Designing an antibody against MauL

A loop tryptophan stands out in this binding site on MauL, a methylamine utilization protein from Hyphomicrobiales. It shares the site with two arginines, several acidic residues and a stretch of strands. The binder is an antibody Fv. None of these antibodies has been made or assayed, so every structure and binding outcome is a prediction.

Target sequence: MVMQTMLRVLTVSLAFALTSYALPAAADEFEVTIHHVELQDPGLKAKVGDAISFVNHADISHNLYLTYEDGQVETLDTQPPRTTKRTVLKRAGHVVVRCWIHPIIRMEFDVAAK

Starting design: VH: QVQLQESGPGLVKPSETLSLTCTVSGFSVSNFASHWVRQAPGKGLEWLGVIGGKGDTAYNTPFTSRLTISVDTSKNQFSLKLSSVTAADTAVYYCARENLGYLDHWGQGTLVTVSS VL: EIVLTQSPDFQSVTPKEKVTITCRASQSVGRDLHWYQQKPDQSPKLLIKHATTLQSGIPSRFSGSGSGTDFTLTINSLEAEDAATYYCQQGYSLPTTFGQGTKLEIK

Here is the predicted structure of the unmutated complex.
């Protein structure tokens, strides 16, 4: 009698927990490769919370920075050949990627709110 | 309220170093790209260089051997040093803040004269 | 380096007239072309950003158009206070560059 009652309570609690839980949208991971002084845009469709990994396939160092729509700058610091720099997108809006070492480098994309 | 203010000596002797400081308020130099631009009397605007909040710099090509831009985040300032000056370096010097490629706020400018 | 060429270098204009100033880039700058006004003994003031977007606090008689290599600043119904030198600037690549300037005077 008691064992059957406890099992029914656990079943109902588990069902409510599963049906009432809204999962947050999964964060996407993007890879952008660097070849010499060119960024390979994979067709970014990014949102706040997504991450970008910049992979340096060049034989030269880079120093990429992102400028967000409000003008704020995020510098990824010196990136030697065959290394990866990762960033999580914190701001929605238009973003421009440049390099402090190689002024020809430019890539643009938009970040959705979610 | 965003403000920028240039300061430094208005007269510099030839061959010496021109040194200016920009003091900012209403934003942190650590979060924005900050620029130096100059204007010789009666002439147009000439871009000198830019600095990021972590000290990364880019300079206009003619100035790469003579120009140093630096940032002091604790004082909310960035600075310019231009070595080996001549009369051709006589100009009004402006500091400015960048937003996505445009300069949305400028200092009032300071005239620096290079003369014996 | 991207060269910006403005036209005309100088224009004497009558109040209430429409004024156009052009800026031509030596290579495409997309929409990263900006306009500044500089009055005598003053610092430059941003008028238009990204080719067409009016900066906050700028009168609506100012407008911008263009993309790529050809850009225009328009002043609809010129006012006396608009006597100044106007500069275009590209923010597309470093080194950022300015046009040589266009001086407007009142007749």
């Amino acid at each position: 009698m008691v064992m059957q009652t406890m099992l029914r309570v656990l079943t109902v609690s588990l069902a409510f927990a599963l049906t009432s839980y809204a999962l947050p949208a999964a964060a996407d991971e993007f890879e952008v490769t660097i070849h010499h002084v060119e960024l390979q845009d994979p067709g970014l469709k990014a949102k706040v919370g997504d991450a970008i990994s910049f992979v340096n396939h060049a034989d030269i160092s880079h120093n990429l920075y992102l400028t967000y729509e409000d003008g704020q700058v995020e510098t990824l610091d010196t990136q030697p050949p065959r290394t990866t720099k990762r960033t999580v997108l914190k701001r929605a809006g238009h973003v421009v990627v440049r390099c402090w070492i190689h002024p020809i480098i430019r890539m643009e994309f938009d970040v959705a709110a979610k | 309220q965003v403000q920028l203010q240039e300061s430094g000596p208005g007269l510099v002797k030839p061959s010496e170093t021109l040194s200016l400081t920009c003091t900012v308020s209403g934003f942190s130099v650590s979060n924005f790209a900050s620029h130096w631009v100059r204007q010789a009397p009666g002439k147009g605007l000439e871009w000198l260089g830019v600095i990021g909040g972590k000290g990364d710099t880019a300079y206009n090509t003619p100035f790469t051997s003579r120009l140093t831009i630096s940032v002091d985040t604790s004082k909310n300032q960035f600075s310019l040093k231009l070595s080996s000056v001549t009369a051709a370096d006589t100009a009004v010097y402006y500091c400015a803040r960048e937003n996505l490629g445009y300069l949305d706020h400028w200092g009032q400018g300071t005239l620096v004269t290079v003369s014996s | 380096e991207i060269v910006l060429t403005q036209s005309p270098d100088f224009q004497s204009v009558t109040p209430k007239e429409k004024v156009t100033i052009t800026c031509r880039a030596s290579q495409s700058v997309g929409r990263d072309l900006h306009w500044y006004q500089q009055k005598p003994d003053q610092s430059p003031k941003l008028l238009i950003k990204h080719a067409t977007t009016l900066q906050s606090g700028i009168p609506s008689r100012f407008s911008g158009s263009g993309s790529g290599t050809d850009f225009t600043l328009t002043i609809n119904s010129l006012e006396a206070e608009d006597a100044a030198t106007y500069y275009c600037q590209q923010g597309y690549s470093l080194p950022t560059t300015f046009g040589q300037g266009t001086k407007l005077e009142i007749k």

Binder residues carry H: for the heavy chain or L: for the light chain, and target residues have no prefix. Numbering is sequential along each chain. Each variant is made from, and compared with, the current lead, which is initially the starting design.

Problem 1. One variant combines F to Y at position H:32 with D to Y at position L:32. H:F32 rests against G71 and Q72, while L:D32 forms a salt bridge with R106, close to the like-charged E108. Which binds more strongly, variant or start?

Solution. The variant is predicted to be stronger and becomes the current lead. H:Y32 keeps the same neighbours, while L:Y32 hydrogen-bonds to H94, R106 and E108 and lies against the latter two. Relief of charge repulsion may help, although the L:G91 backbone bond to R98 is lost and neither mutation can be credited alone.

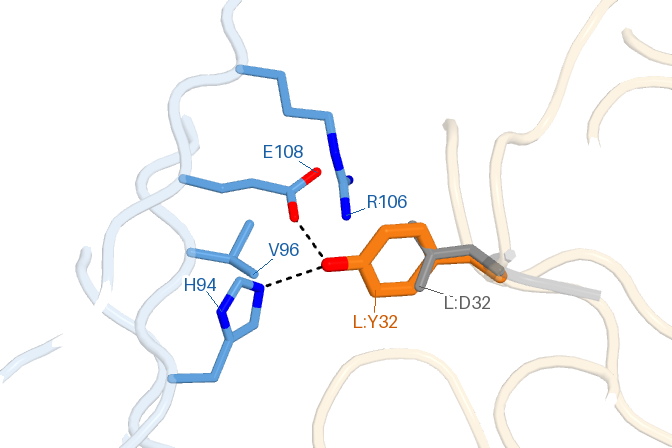
D to Y at position L:32, with the old side chain gray, the new one orange, and target H94, V96, R106 and E108 blue. Throughout, dashed lines are the polar contacts of just the one model drawn; the text follows the consensus of the predictions, so the two can differ.

Problem 2. H:E98 only grazes G71, while L:Y32 bonds to H94, R106 and E108. If we make E to L at position H:98 and Y to E at position L:32, do we lose affinity?

Solution. Yes, predicted affinity falls sharply. No reliable bound structure emerges. Putting an acid back beside E108 is a plausible cause, but H:L98 may also contribute.

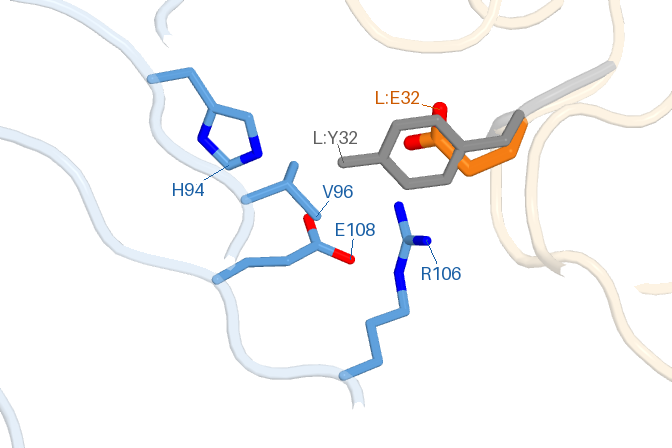
Y to E at position L:32, overlaid on the lead's pose, with H94, V96, R106 and E108.

Problem 3. H:K54, in CDR-H2, lies against T75 and forms a salt bridge with D77. If built, would a variant with K to H at position H:54 beat the current lead?

Solution. Probably not; it is predicted to fall far short. Its placement on MauL is uncertain. Histidine, shorter and mostly neutral, probably cannot replace the salt bridge.

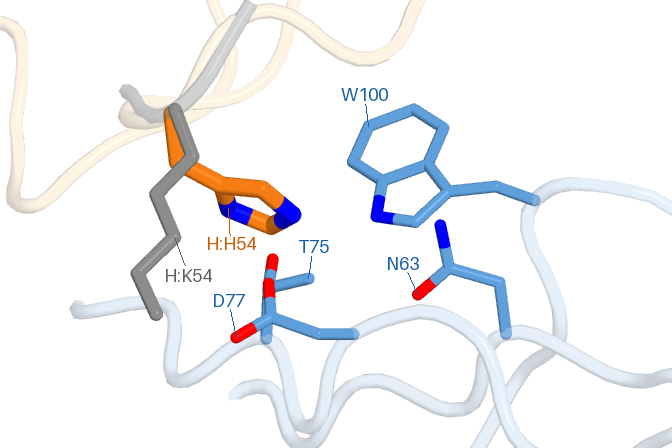
K to H at position H:54, overlaid on the lead's pose, with N63, T75, D77 and W100.

Problem 4. H:K54 contacts T75 and D77, while L:Y92 leans on R106 and bonds to it through the backbone. Does K to Y at position H:54, with Y to I at position L:92, strengthen or weaken the complex?

Solution. It greatly weakens the modelled complex, leaving no dependable binding geometry. Losing the positive charge facing D77 is again a likely factor, though the two effects cannot be separated.

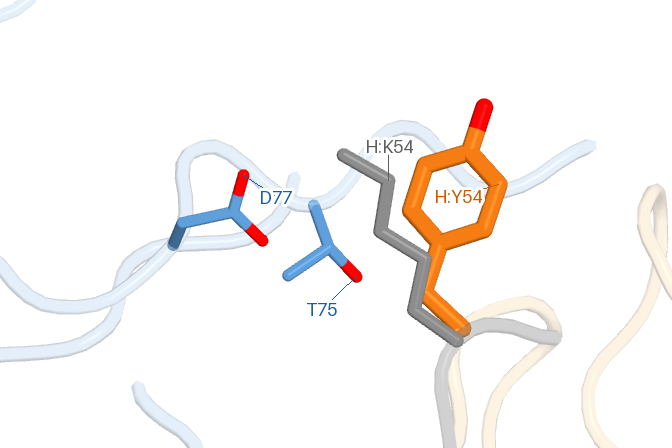
K to Y at position H:54, overlaid on the lead's pose, with T75 and D77.

Problem 5. H:D56, in CDR-H2, hydrogen-bonds to N63 and sits against the tryptophan, W100. True or false: D to H at position H:56 would outperform the current lead.

Solution. False; it is predicted to bind much more weakly. Histidine keeps both contacts, touches T75 and adds a hydrogen bond to D77, so the contacts do not explain the drop.

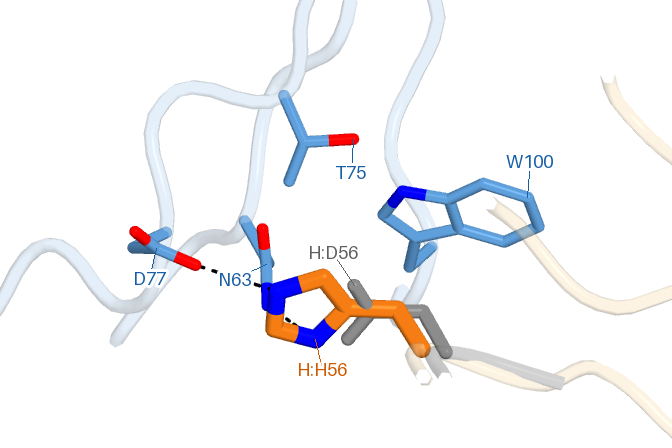
D to H at position H:56, with N63, T75, D77 and W100.

Problem 6. L:P95, in CDR-L3, makes no lasting contact with MauL. Would you expect P to L at position L:95 to destabilise the complex?

Solution. No, the complex is predicted to be stabilised, and this variant becomes the current lead. Leucine reaches P103, L:L94 meets W100, and R98 gains a salt bridge from H:E98 and a backbone bond from L:G91. Added nonpolar contact and a less constrained loop may both help.

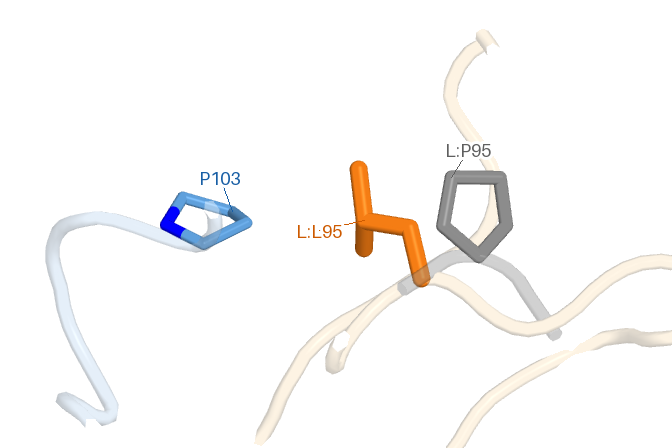
P to L at position L:95, with P103.

Problem 7. Consider A to M at position H:33 with K to R at position H:54. The alanine just brushes V73, and the lysine contacts T75 and D77. Which binds more strongly, variant or current lead?

Solution. The current lead is predicted to bind more strongly. Methionine meets Y65, V73 and W100, and arginine keeps the D77 bridge, but packing is lost between H:54 and T75 and between H:L100 and Y68. Extra bulk at either mutated position may disturb the fit.

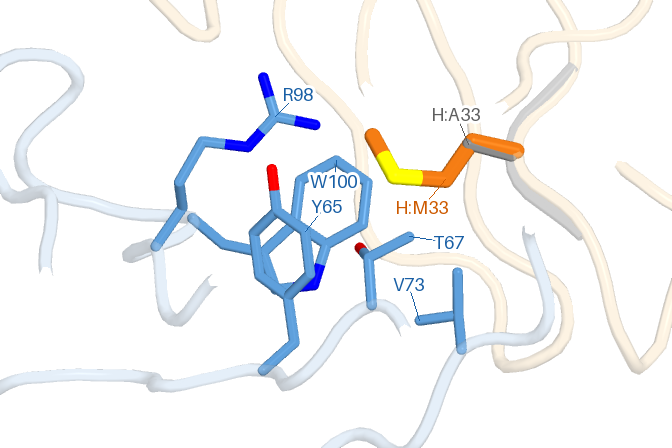
A to M at position H:33, with Y65, V73 and W100.

Problem 8. The backbone of L:G91, in CDR-L3, hydrogen-bonds to R98. If we make G to A at position L:91, do we lose affinity?

Solution. No, predicted affinity is about the same, and the current lead stays. The backbone bond switches to R106. Gains, including H:V50 against W100, may offset losses, including the H:E98 salt bridge.

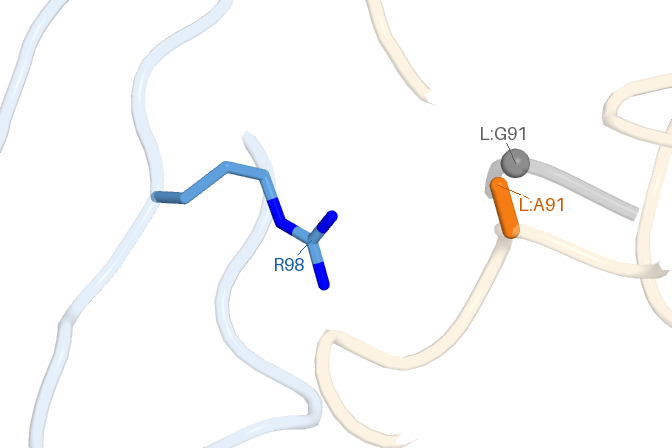
G to A at position L:91, with R98.

Problem 9. H:L100, in CDR-H3, nestles against T67, Y68, E69 and V96, while L:R31 hydrogen-bonds to H94. Would a variant built with L to N at position H:100 and R to K at position L:31 beat the current lead?

Solution. Probably not; they are predicted to be even, so the lead stays. Asparagine retains only T67, and lysine has no steady partner. H:K54 gains a bond to the T75 backbone, but the contacts do not clearly explain the tie.

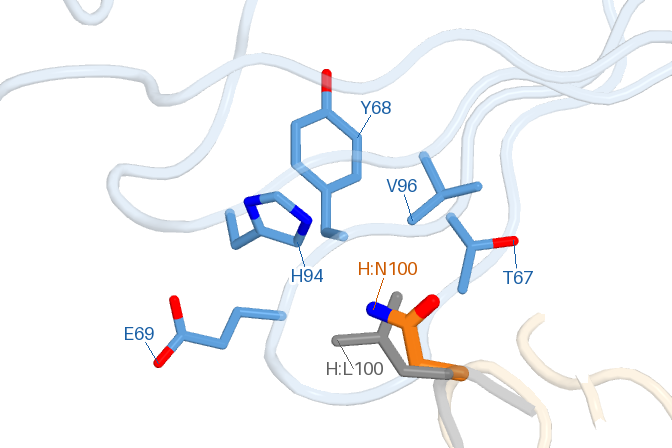
L to N at position H:100, with T67, Y68, E69 and V96.

Problem 10. H:D56 contacts N63 and W100, and L:Y92 contacts R106. Does D to L at position H:56, with Y to D at position L:92, strengthen or weaken the complex?

Solution. It is predicted to weaken it greatly. Leucine keeps W100 but loses the N63 bond. L:D92 forms a salt bridge with R106, while the bridge from H:E98 to R98 disappears amid other rearrangements. Either mutation could be responsible.

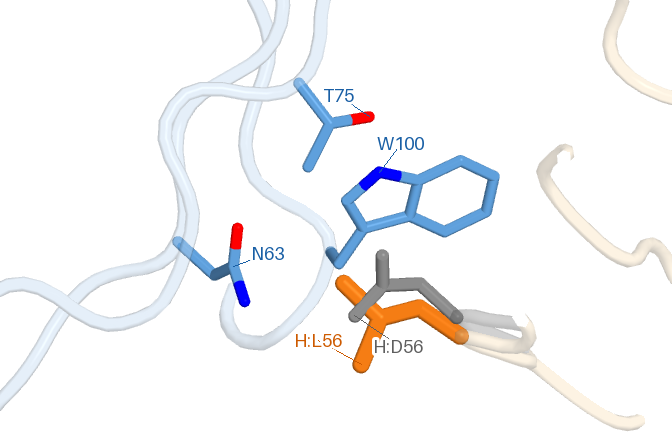
D to L at position H:56, with N63, T75 and W100.

Problem 11. H:N99, in CDR-H3, rests on G71 and bonds to its backbone. True or false: N to G at position H:99 would outperform the current lead.

Solution. True; predicted binding improves, and this variant becomes the current lead. Glycine only skims T67 and G71, and neighbouring contacts with Y68, D70 and Q72 are lost, while H:K54 gains a bond to the T75 backbone. A small, flexible residue may let the loop settle with less strain.

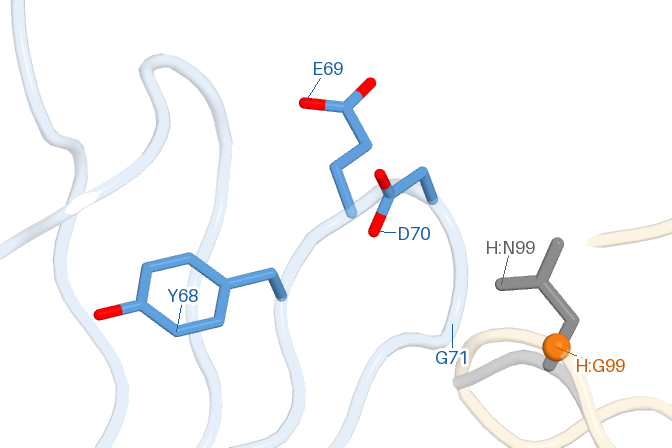
N to G at position H:99, with Y68, E69, D70 and G71.

Problem 12. H:D56 still bonds to N63 and touches W100. Would you expect D to I at position H:56 to destabilise the complex?

Solution. Yes, the modelled complex is less stable. Isoleucine keeps only W100. A purely nonpolar side chain may suit this partly polar spot poorly, although the histidine variant shows that hydrogen bonding is not enough.

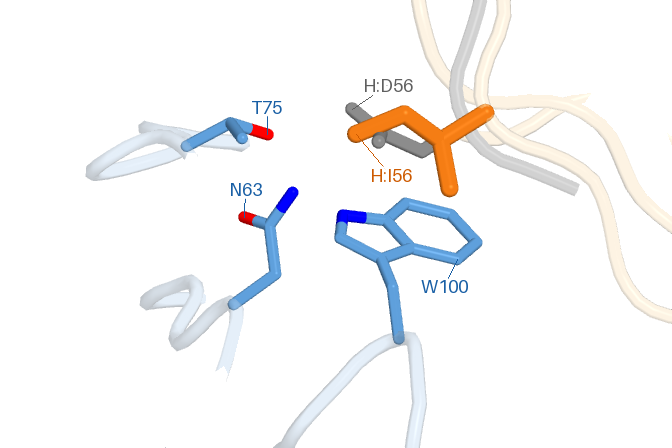
D to I at position H:56, with N63, T75 and W100.

Problem 13. L:Y92 lies against R106, and its backbone bonds to R98 and R106. Rank Y to F at position L:92 against the current lead: which binds more strongly?

Solution. Neither; their predicted binding is equivalent, and the lead stays. Phenylalanine preserves these contacts, suggesting that the hydroxyl is dispensable.

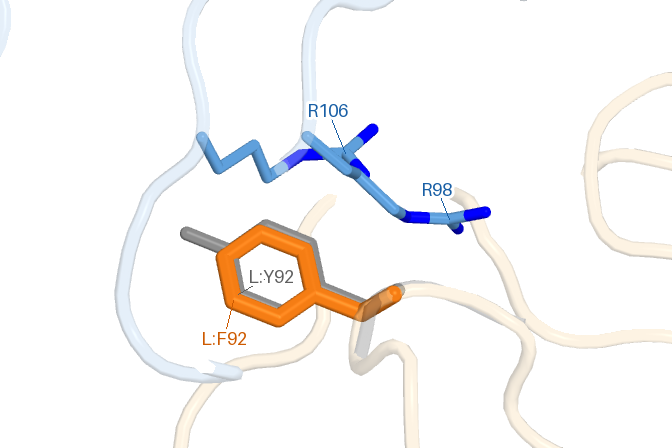
Y to F at position L:92, with R98 and R106.

Problem 14. H:D56 contacts N63 and W100, while L:R31 now scarcely reaches H94. If we make D to Y at position H:56 and R to Y at position L:31, do we lose affinity?

Solution. No, computed affinity holds about level, and the lead stays. H:Y56 spreads over N63, T75, D77 and W100 and bonds to D77, while L:Y31 bonds to H94. Both mutations may be neutral, or one may compensate for the other.

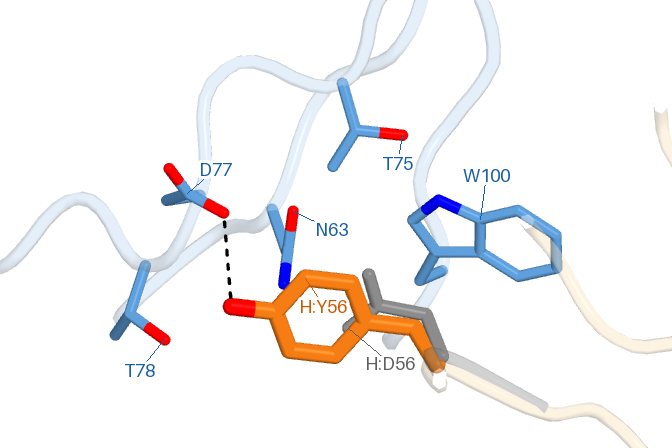
D to Y at position H:56, with N63, T75, D77 and W100.

Problem 15. H:G99 lightly touches T67 and G71, and L:L94 rests on W100 and P103. If built, would G to Y at position H:99 with L to V at position L:94 beat the current lead?

Solution. Probably not; it is predicted to fall short. Tyrosine engages D70 and G71, and valine adds Y65 to the leucine's partners. However, H:L100 leaves V96 and L:Y92 loses its bond to R98. Bulk at H:99 may shift the interface, though valine could share the blame.

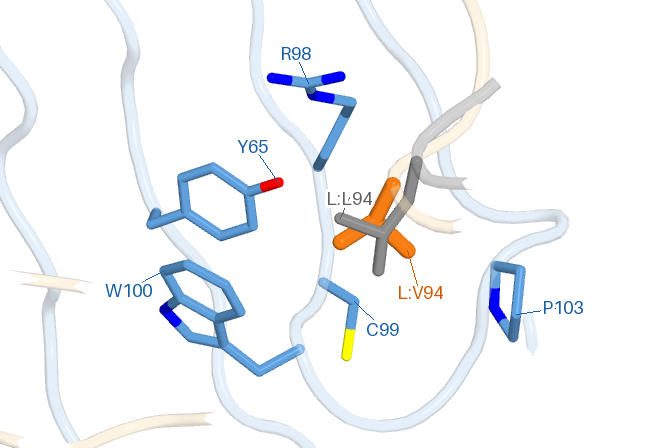
L to V at position L:94, with Y65, W100 and P103.

Problem 16. L:S93, in CDR-L3, makes only glancing contact with R98. Does S to T at position L:93 strengthen or weaken the complex?

Solution. It is predicted to do neither, and the lead stays. Threonine merely brushes R98 and P103, probably too lightly to matter.

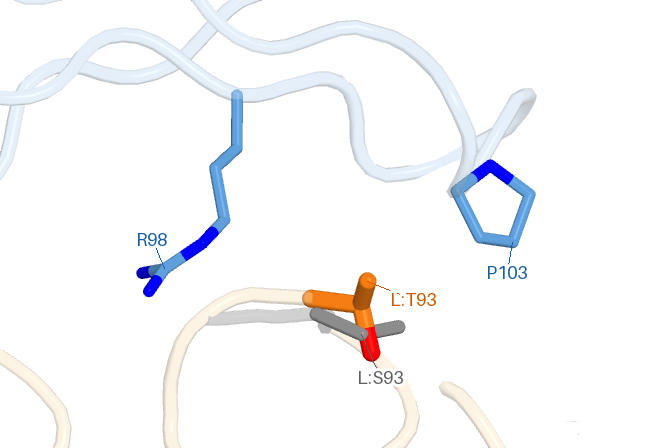
S to T at position L:93, with R98 and P103.

The best design overall is the variant from Problem 11, which carries H:Y32, H:G99, L:Y32 and L:L95. It is predicted to bind far better than the start, through a confidently modelled interface.

Final design: VH: QVQLQESGPGLVKPSETLSLTCTVSGFSVSNYASHWVRQAPGKGLEWLGVIGGKGDTAYNTPFTSRLTISVDTSKNQFSLKLSSVTAADTAVYYCAREGLGYLDHWGQGTLVTVSS VL: EIVLTQSPDFQSVTPKEKVTITCRASQSVGRYLHWYQQKPDQSPKLLIKHATTLQSGIPSRFSGSGSGTDFTLTINSLEAEDAATYYCQQGYSLLTTFGQGTKLEIK

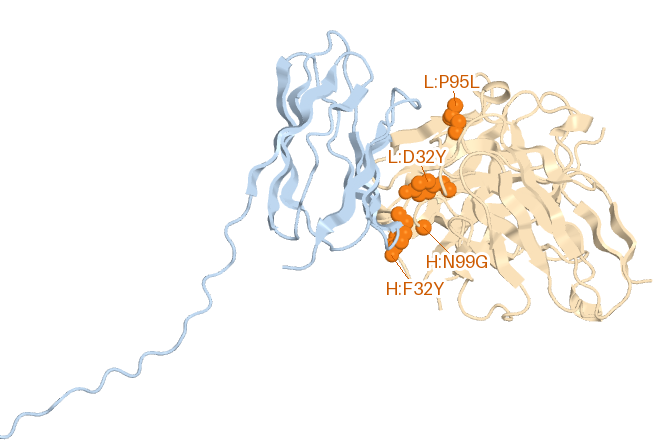
The final complex, with MauL pale blue, the binder pale orange, and side chains that differ from the start as orange spheres.

In the heavy chain, the predictions favor lysine at H:54 facing D77, aspartate at H:56 beside N63 and W100, and glycine at H:99 near G71. H:E98 pairs with R98, the H:N31 backbone bonds to V73, and an aromatic ring at H:32 covers G71 and Q72. Leucine at H:100 touches T67, H94 and V96, although asparagine is tolerated in a double mutant.

In the light chain, they favor leucine at L:95 against P103, beside L:L94 on W100 and P103. Tyrosine at L:32, which arrives together with H:Y32, appears suited to the mixed charges of R106 and E108. Either tyrosine or phenylalanine serves at L:92, where the loop backbone holds both target arginines.

The predictions argue against histidine at H:54 and against histidine or isoleucine at H:56. Less directly, paired mutations caution against acids at L:32 or L:92 and added bulk at H:33, H:54 or H:99, even where the larger side chain touches more of the target.